Side-chain substitutions in a minibinder against deoxycytidylate deaminase

The site on deoxycytidylate deaminase from Nitzschia inconspicua posed a problem of mixed chemistry. Its helices and loops presented aliphatic and aromatic side chains beside polar and charged ones, so a binder had to cover oily surface without leaving polar groups unpaired. No binding was measured, and every structure and outcome here is a computed prediction.

Target sequence: MSTDQTTGVVIDTANQRAPLTATPDQLMQMLKTIEKDILPKTEIEVANGNKVFGAGILDKDFQCIFADTNTETTCPIFHGEVKTIFAWSQQTPAKDRGPIAQSSIFLSTHEPCCIPHDIATMHELWGVNSYRKQTKYMSTGCIMDMIAALPEGDTKKELLDLQNKLLEDYDKLANKYHSEKAANENNSLVLG

Starting binder, 63 residues: GFFEILFKLFDNKKRFDELVKLYKKGGDRDEKREFFEKFFKENGLDPDLLDEFIKDFFRFFKN

The predicted pose of the binder on its target:
């Protein structure tokens, strides 16, 4: 299917960004990163009262090198994408951050928020329901759209099954977050 | 660039902790700008980049 195409536009397009494509194996790897590396951290932090949004940093082979999630209850600026970049930077020697980032992929579990698209620390932005904006600094991709565009068959079905499972998992966590937040606010109003 | 300056801030634990405290107490935009002016001066950062950095910072941090 996509054996004749490469994701060579992932790295080193200095002045123009081609539209992102991904093979079925790369799509599966991104969904498995969400399932195995991001979602478990989000489950812990939702239990601490944090929002469901998480992110990961993948190398050029779509292997997860770092993952993190929203911890706004600890620090108001730590929404999922910022927390991931911050925590990764604190575990990565300063001299290595630029070279690693320039060959790396940023993966959001939801629609990416306003990442400055004039700033090229990471060359690609992927999300399950990504904002589709092409800039000269950052290429974007949408996992849901790429899976939907695949030919009908077993490969597409496997990807849809995992995508739908993850969407259900995140819906349950979002409902848990909102239910617990509403209960806490009502209790505070009663006490006041 | 933006991330080069941002990582200098992240690595300066004292000044980053001060910024986090400013956000926790609900500091306004003028207080945040004053923080960044001092941070740039203290670290020898190009003052011509200040306005663009602050603009990008508020977009990235949603403030």
């Amino acid at each position: 299917m996509s054996t004749d195409q490469t994701t060579g536009v992932v790295i080193d397009t200095a002045n123009q960004r081609a539209p992102l494509t991904a093979t079925p194996d790369q799509l599966m790897q991104m969904l498995k990163t969400i399932e195995k590396d991001i979602l478990p951290k989000t489950e812990i932090e939702v239990a601490n009262g944090n929002k469901v949004f998480g992110a990961g940093i993948l190398d050029k082979d779509f292997q997860c090198i770092f993952a993190d999630t929203n911890t706004e209850t600890t620090c108001p600026i730590f929404h999922g994408e910022v927390k991931t970049i911050f925590a990764w930077s604190q575990q990565t020697p300063a001299k290595d951050r630029g070279p690693i980032a320039q060959s790396s992929i940023f993966l959001s579990t939801h629609e990416p928020c306003c990442i400055p698209h004039d700033i090229a620390t990471m060359h690609e932005l992927w999300g399950v329901n990504s904002y589709r904006k092409q800039t000269k600094y950052m290429s974007t991709g949408c996992i849901m759209d790429m899976i939907a565009a695949l030919p009908e068959g077993d490969t597409k079905k496997e990807l849809l099954d995992l995508q739908n499972k993850l969407l259900e998992d995140y819906d349950k966590l979002a409902n848990k977050y909102h239910s617990e937040k509403a209960a806490n606010e009502n209790n505070s109003l009663v006490l006041g | 660039g933006f991330f080069e300056i941002l990582f200098k801030l992240f690595d300066n634990k004292k000044r980053f902790d001060e910024l986090v405290k400013l956000y926790k107490k609900g500091g306004d935009r003028d207080e945040k700008r004053e923080f960044f002016e001092k941070f740039f001066k203290e670290n020898g950062l190009d003052p011509d980049l200040l306005d663009e950095f602050i603009k990008d910072f508020f977009r990235f941090f949603k403030n």

In the starting model, binder helix 1 laid Phe3, Phe7 and Phe10 against a surface including target Ile85 and Phe86, while binder Asp11 bonded to target Gln90 and Arg97. Helix 2 met the target's Cys75–Phe78 loop, and helix 4 reached target His79 and Val82. Each design was made from the current lead, initially this sequence, and compared with it. All substitutions were in the binder.

The first design, F2V, left predicted affinity essentially unchanged. Phe2 had lacked a steady contact, whereas valine met target Tyr137 and Met138 as the binder repositioned. The added contacts brought no evident benefit, and the substitution was not kept.

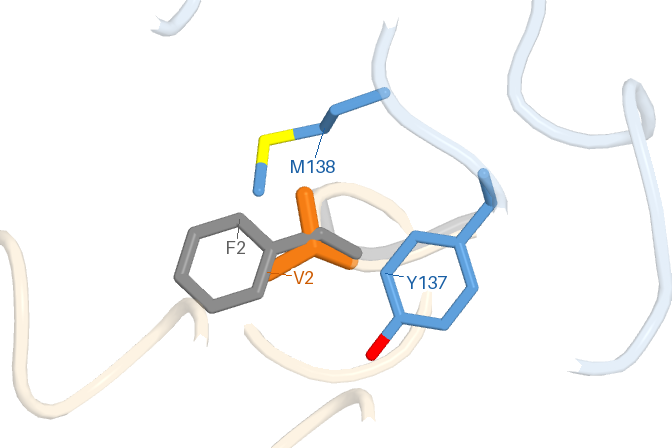
F2V near target Tyr137 and Met138, with the old binder overlaid on the new pose, the old side chain gray, the new one orange and target residues blue. Each close-up shows one of several predicted models, with close polar atoms joined by dashes; the text follows the consensus of the predictions, so the two can differ.

With F3A, predicted affinity also held level. The helix 1 phenylalanine had rested against target Ile85, Ile119 and Thr121, and alanine kept none of these contacts. The ring apparently contributed little in this arrangement, and the starting sequence remained the lead.

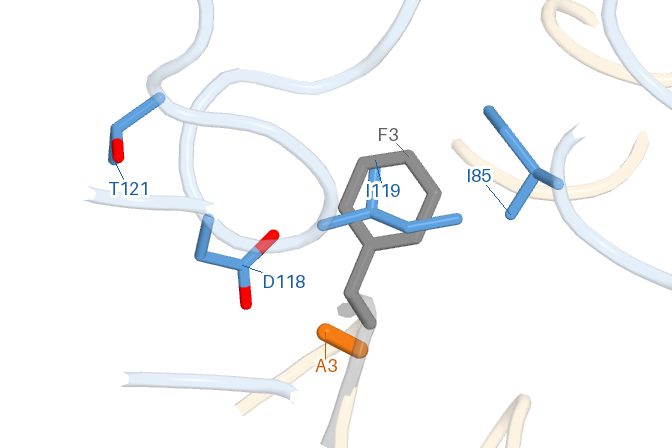
F3A beside target Ile85, Ile119 and Thr121.

F16Y, D56V and N63G together made predicted affinity fall sharply, and the binder could not be placed reliably. Phe16, in helix 2, had lain against target Ile77, Phe78 and Phe86, while Asp56 and Asn63 had made little or no contact. A hydroxyl may have suited that oily patch poorly, but its effect was not isolated.

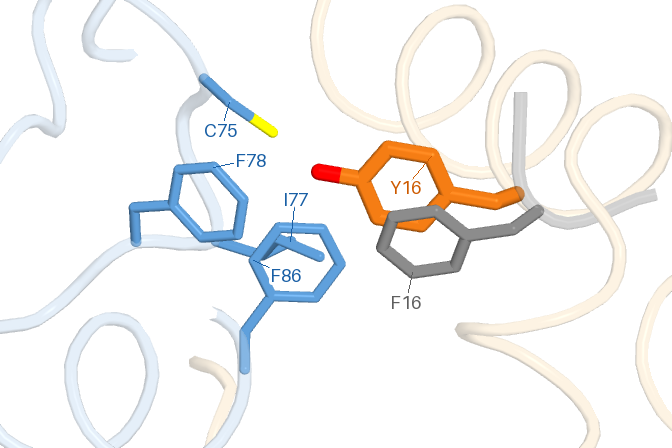
F16Y beside target Ile77, Phe78 and Phe86.

Predicted affinity rose with F2V, F7M and V20A, and this design became the current lead. Val2 reached target Val128, Met7 kept target Ser89 and Arg97 but released Ile85, and position 20 in helix 2 exchanged target Cys75 for Ile77. As the binder resettled, its Phe3 moved from target Ile85 to Trp88, Arg97 and Ala101. Smaller side chains may have permitted this seating, although F2V alone had been neutral.

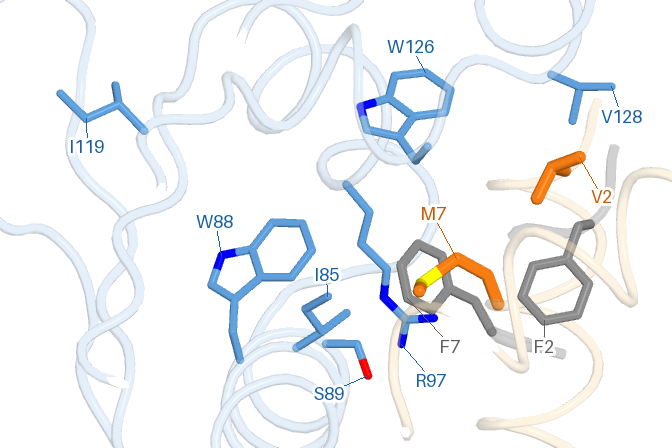
F7M and F2V with target Ser89, Arg97, Val128 and nearby residues.

For M7K, R59Y and F60K, predicted affinity fell steeply and no dependable complex emerged. Met7 had contacted target Ser89 and Arg97, and Phe60 in helix 4 had covered target Val82 and Ile85, while Arg59 only grazed target Tyr131. The lysines plausibly put positive charge beside an arginine and against a hydrophobic surface.

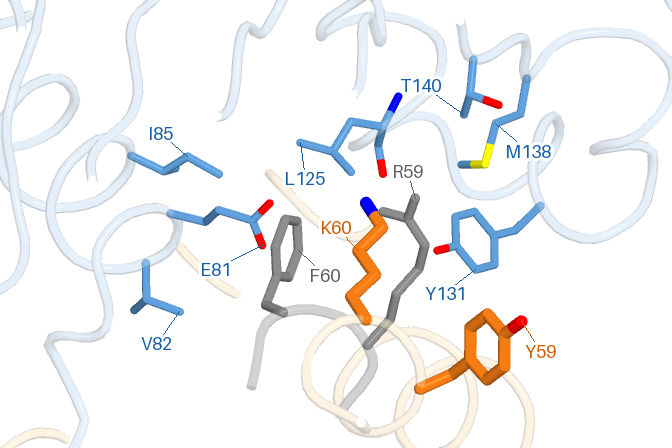
F60K and R59Y near target Val82, Ile85 and Tyr131, with the variant overlaid on the earlier design's pose.

F60M alone raised predicted affinity and was carried forward. Methionine retained target Val82 and traded Ile85 for Trp126. Its flexible, nonpolar chain probably fitted this hydrophobic space more easily than a rigid ring.

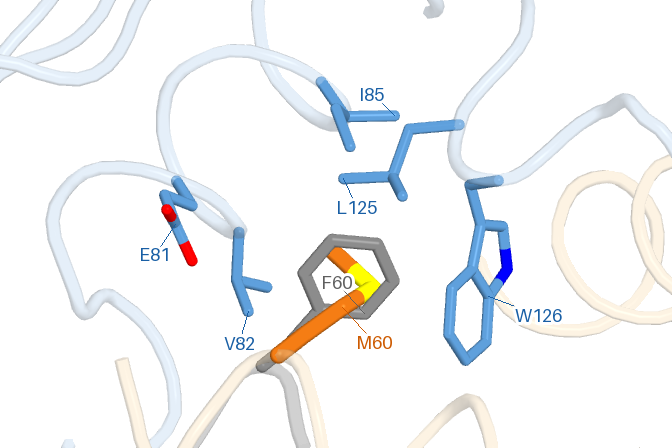
F60M among target Val82, Ile85 and Trp126.

Restoring phenylalanine through M7F caused a large fall in predicted affinity. The ring kept methionine's contacts with target Ser89 and Arg97 and added Ile85 and Trp88, but binder Phe3 lost Trp88. The two binder rings may have competed for space in this background, so a wider reach did not mean a better fit.

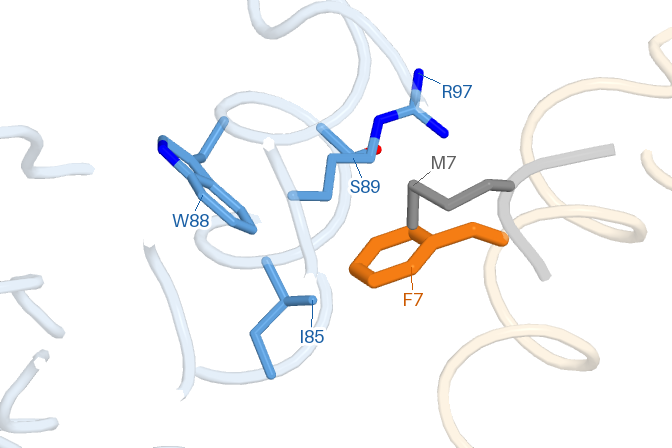
M7F beside target Ile85, Trp88, Ser89 and Arg97.

The design with G1A, L6Y and F57K also fell far below the lead in predicted affinity. Leu6 in helix 1 had rested on target Trp126, which Phe57 in helix 4 also brushed. Tyr6 found no steady partner, Lys57 only skimmed target Cys114 and Tyr137, and position 1 stayed unengaged. The binder shifted, with Ala20 and Phe61 losing target Ile77, perhaps because its nonpolar support at Trp126 had gone.

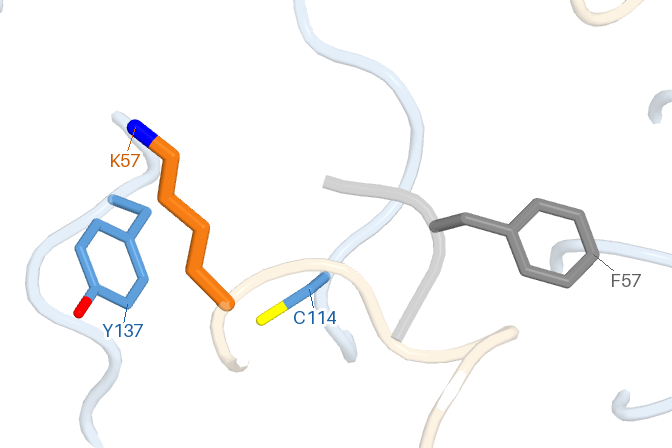
F57K near target Cys114 and Tyr137, with the old binder overlaid on the new pose.

Predicted affinity fell markedly with F3V, E52R and F53S. Phe3 had by now spanned a patch including target Trp88, Arg97, Ala101 and Trp126, which valine scarcely reached. Arg52 met target Tyr131, and position 53 still made no steady contact. In the displaced binder, Asp11 lost both polar bonds. The ring may have mattered more than it did at the start, though the helix 4 substitutions could also have been responsible.

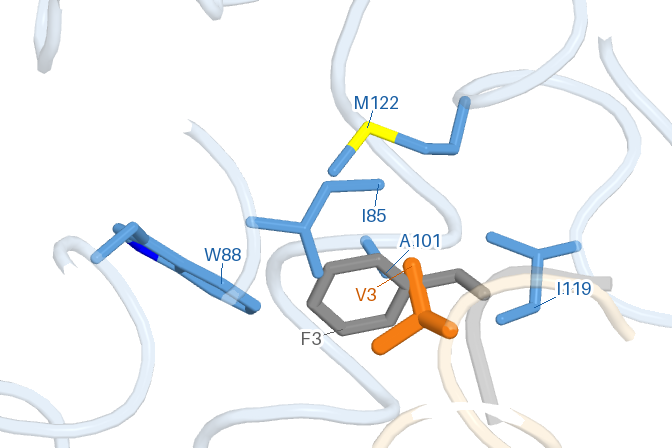
F3V near target Ile85, Trp88 and Ala101, with the old binder overlaid on the new pose.

Pairing M7F with N63Q produced another large fall in predicted affinity. The previously unengaged last residue touched target Phe53, and Phe7 added target Trp88. Binder Phe3, however, left target Trp88, Arg97 and Ala101 for Ile85, again suggesting crowding by the ring at position 7.

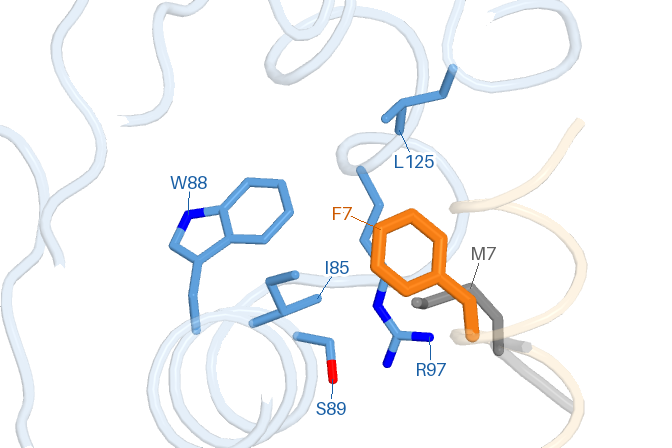
M7F with target Trp88, Ser89 and Arg97.

F16Y, A20G and E52R lowered predicted affinity. In a shifted complex, Tyr16 kept target Phe86 but lost Ile77 and Phe78, Gly20 only brushed the loop where alanine had contacted Ile77, and Arg52 made no lasting contact. Helix 2 seemed to have loosened its hydrophobic hold, and glycine may also have destabilized the helix.

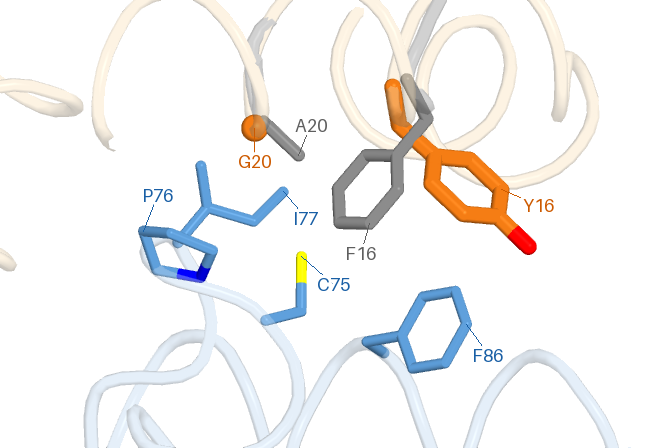
F16Y and A20G near target Pro76, Ile77 and Phe86, with the old binder overlaid on the new pose.

When V2F accompanied M7F, predicted affinity again fell a long way. Val2 had grazed target Trp126, whereas Phe2 had no steady partner. Phe7 added target Ile85 and Trp126, but binder Phe3 once more lost target Trp88, Arg97 and Ala101, consistent with competition between the rings.

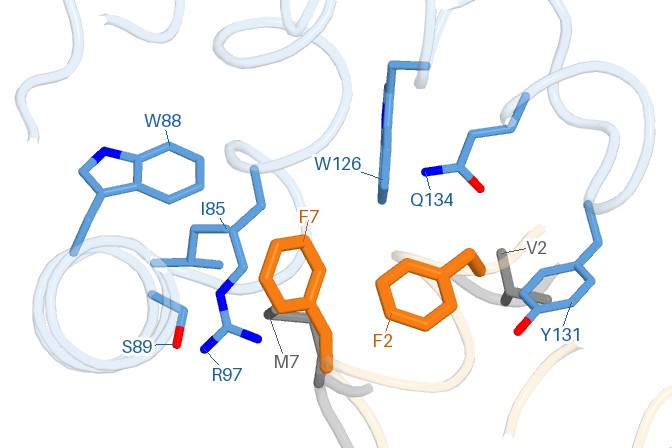
M7F and V2F with target Ile85, Ser89, Arg97 and Trp126.

F10K with M60Y brought a steep fall in predicted affinity, leaving the binder's position uncertain. Phe10 in helix 1 had covered target Val82, Ile85 and Phe86, and Met60 had contacted target Val82 and Trp126. Either a charge or a bulky, hydroxyl-bearing ring could have disrupted this nonpolar center.

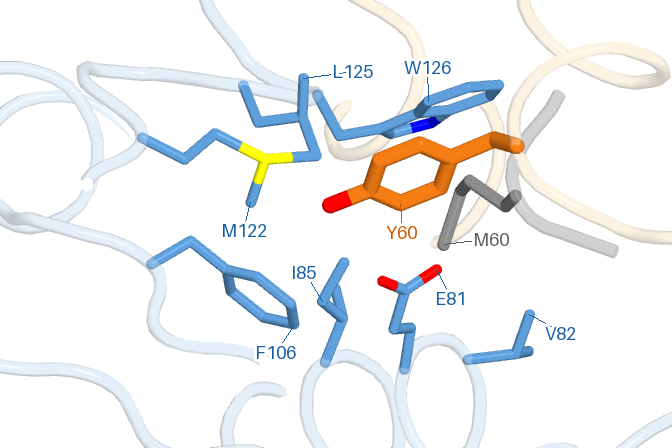
M60Y near target Val82, Ile85 and Trp126, with the variant overlaid on the earlier design's pose.

On its own, D11S made predicted affinity fall sharply. Aspartate had formed a salt bridge with target Arg97 and a hydrogen bond with target Gln90. The shorter, neutral serine offered only a hydrogen bond to Arg97, and binder Ala20 also lost target Ile77. The carboxylate therefore appeared to anchor helix 1.

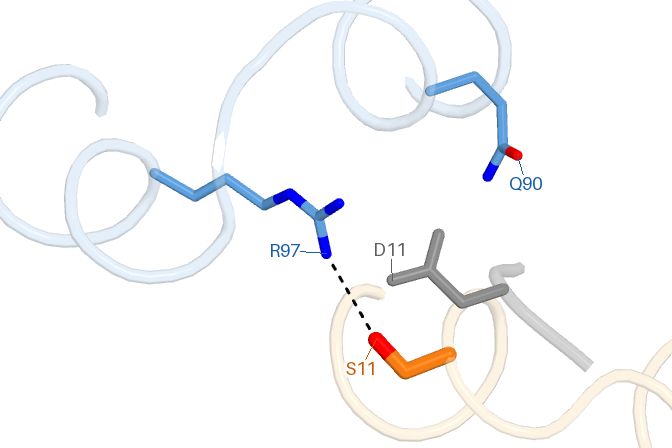
D11S beside target Gln90 and Arg97.

With F61M and N63Q, predicted affinity rose, and both were kept. Met61 in helix 4 retained target Ile77 and His79, gave up Val82 and gained a backbone hydrogen bond to His79. Unlike asparagine, Gln63 settled against target Phe53, Glu81 and Pro112, hydrogen bonding to Glu81 and Ser108 and to the backbone of Glu81 and His110. Glutamine had not made these bonds alongside M7F, so its longer reach probably needed a suitable setting. Neither substitution was tested alone.

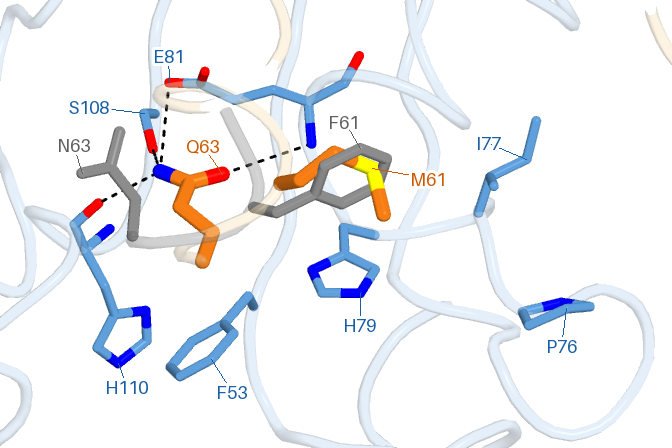
N63Q and F61M with target Phe53, Ile77, His79, Glu81, Ser108 and His110.

This design was the best overall, combining F2V, F7M, V20A, F60M, F61M and N63Q. Its interface was modelled with confidence, and its predicted affinity stood far above that of the start.

Final binder: GVFEILMKLFDNKKRFDELAKLYKKGGDRDEKREFFEKFFKENGLDPDLLDEFIKDFFRMMKQ

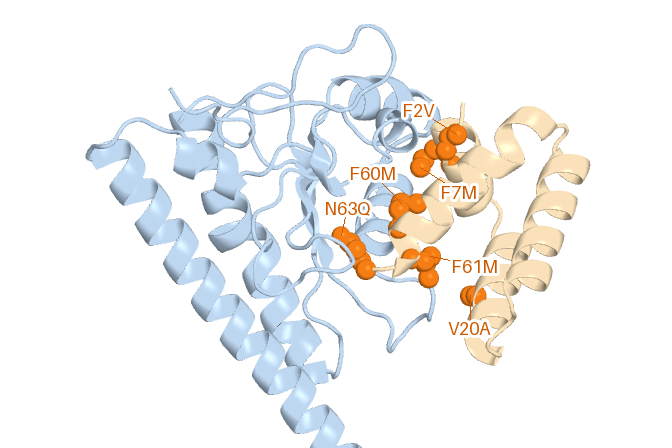
The final complex, with the target pale blue, the binder pale orange and side chains that differ from the start as orange spheres.

The predictions favored a hydrophobic center with polar anchors. Binder Phe10 and Phe16 covered the target's Ile77, Phe78, Val82, Ile85 and Phe86, and Phe3 lay against target Trp88 and Ala101, although evidence for needing these rings came only from combined substitutions. Flexible methionine was preferred to phenylalanine at binder positions 7 and 60, and accompanied a gain at 61. Target Gln90 and Arg97 were best served by a carboxylate at binder position 11, while the region around target Glu81 accepted a glutamine amide at 63 and a salt bridge from binder Arg59.

The clearest changes to avoid were removing the charge at binder position 11 and returning a ring to position 7. Designs with lysine at 7, 10, 57 or 60, or tyrosine at 6, 16 or 60, also had lower predicted affinity, though always in combination with other substitutions.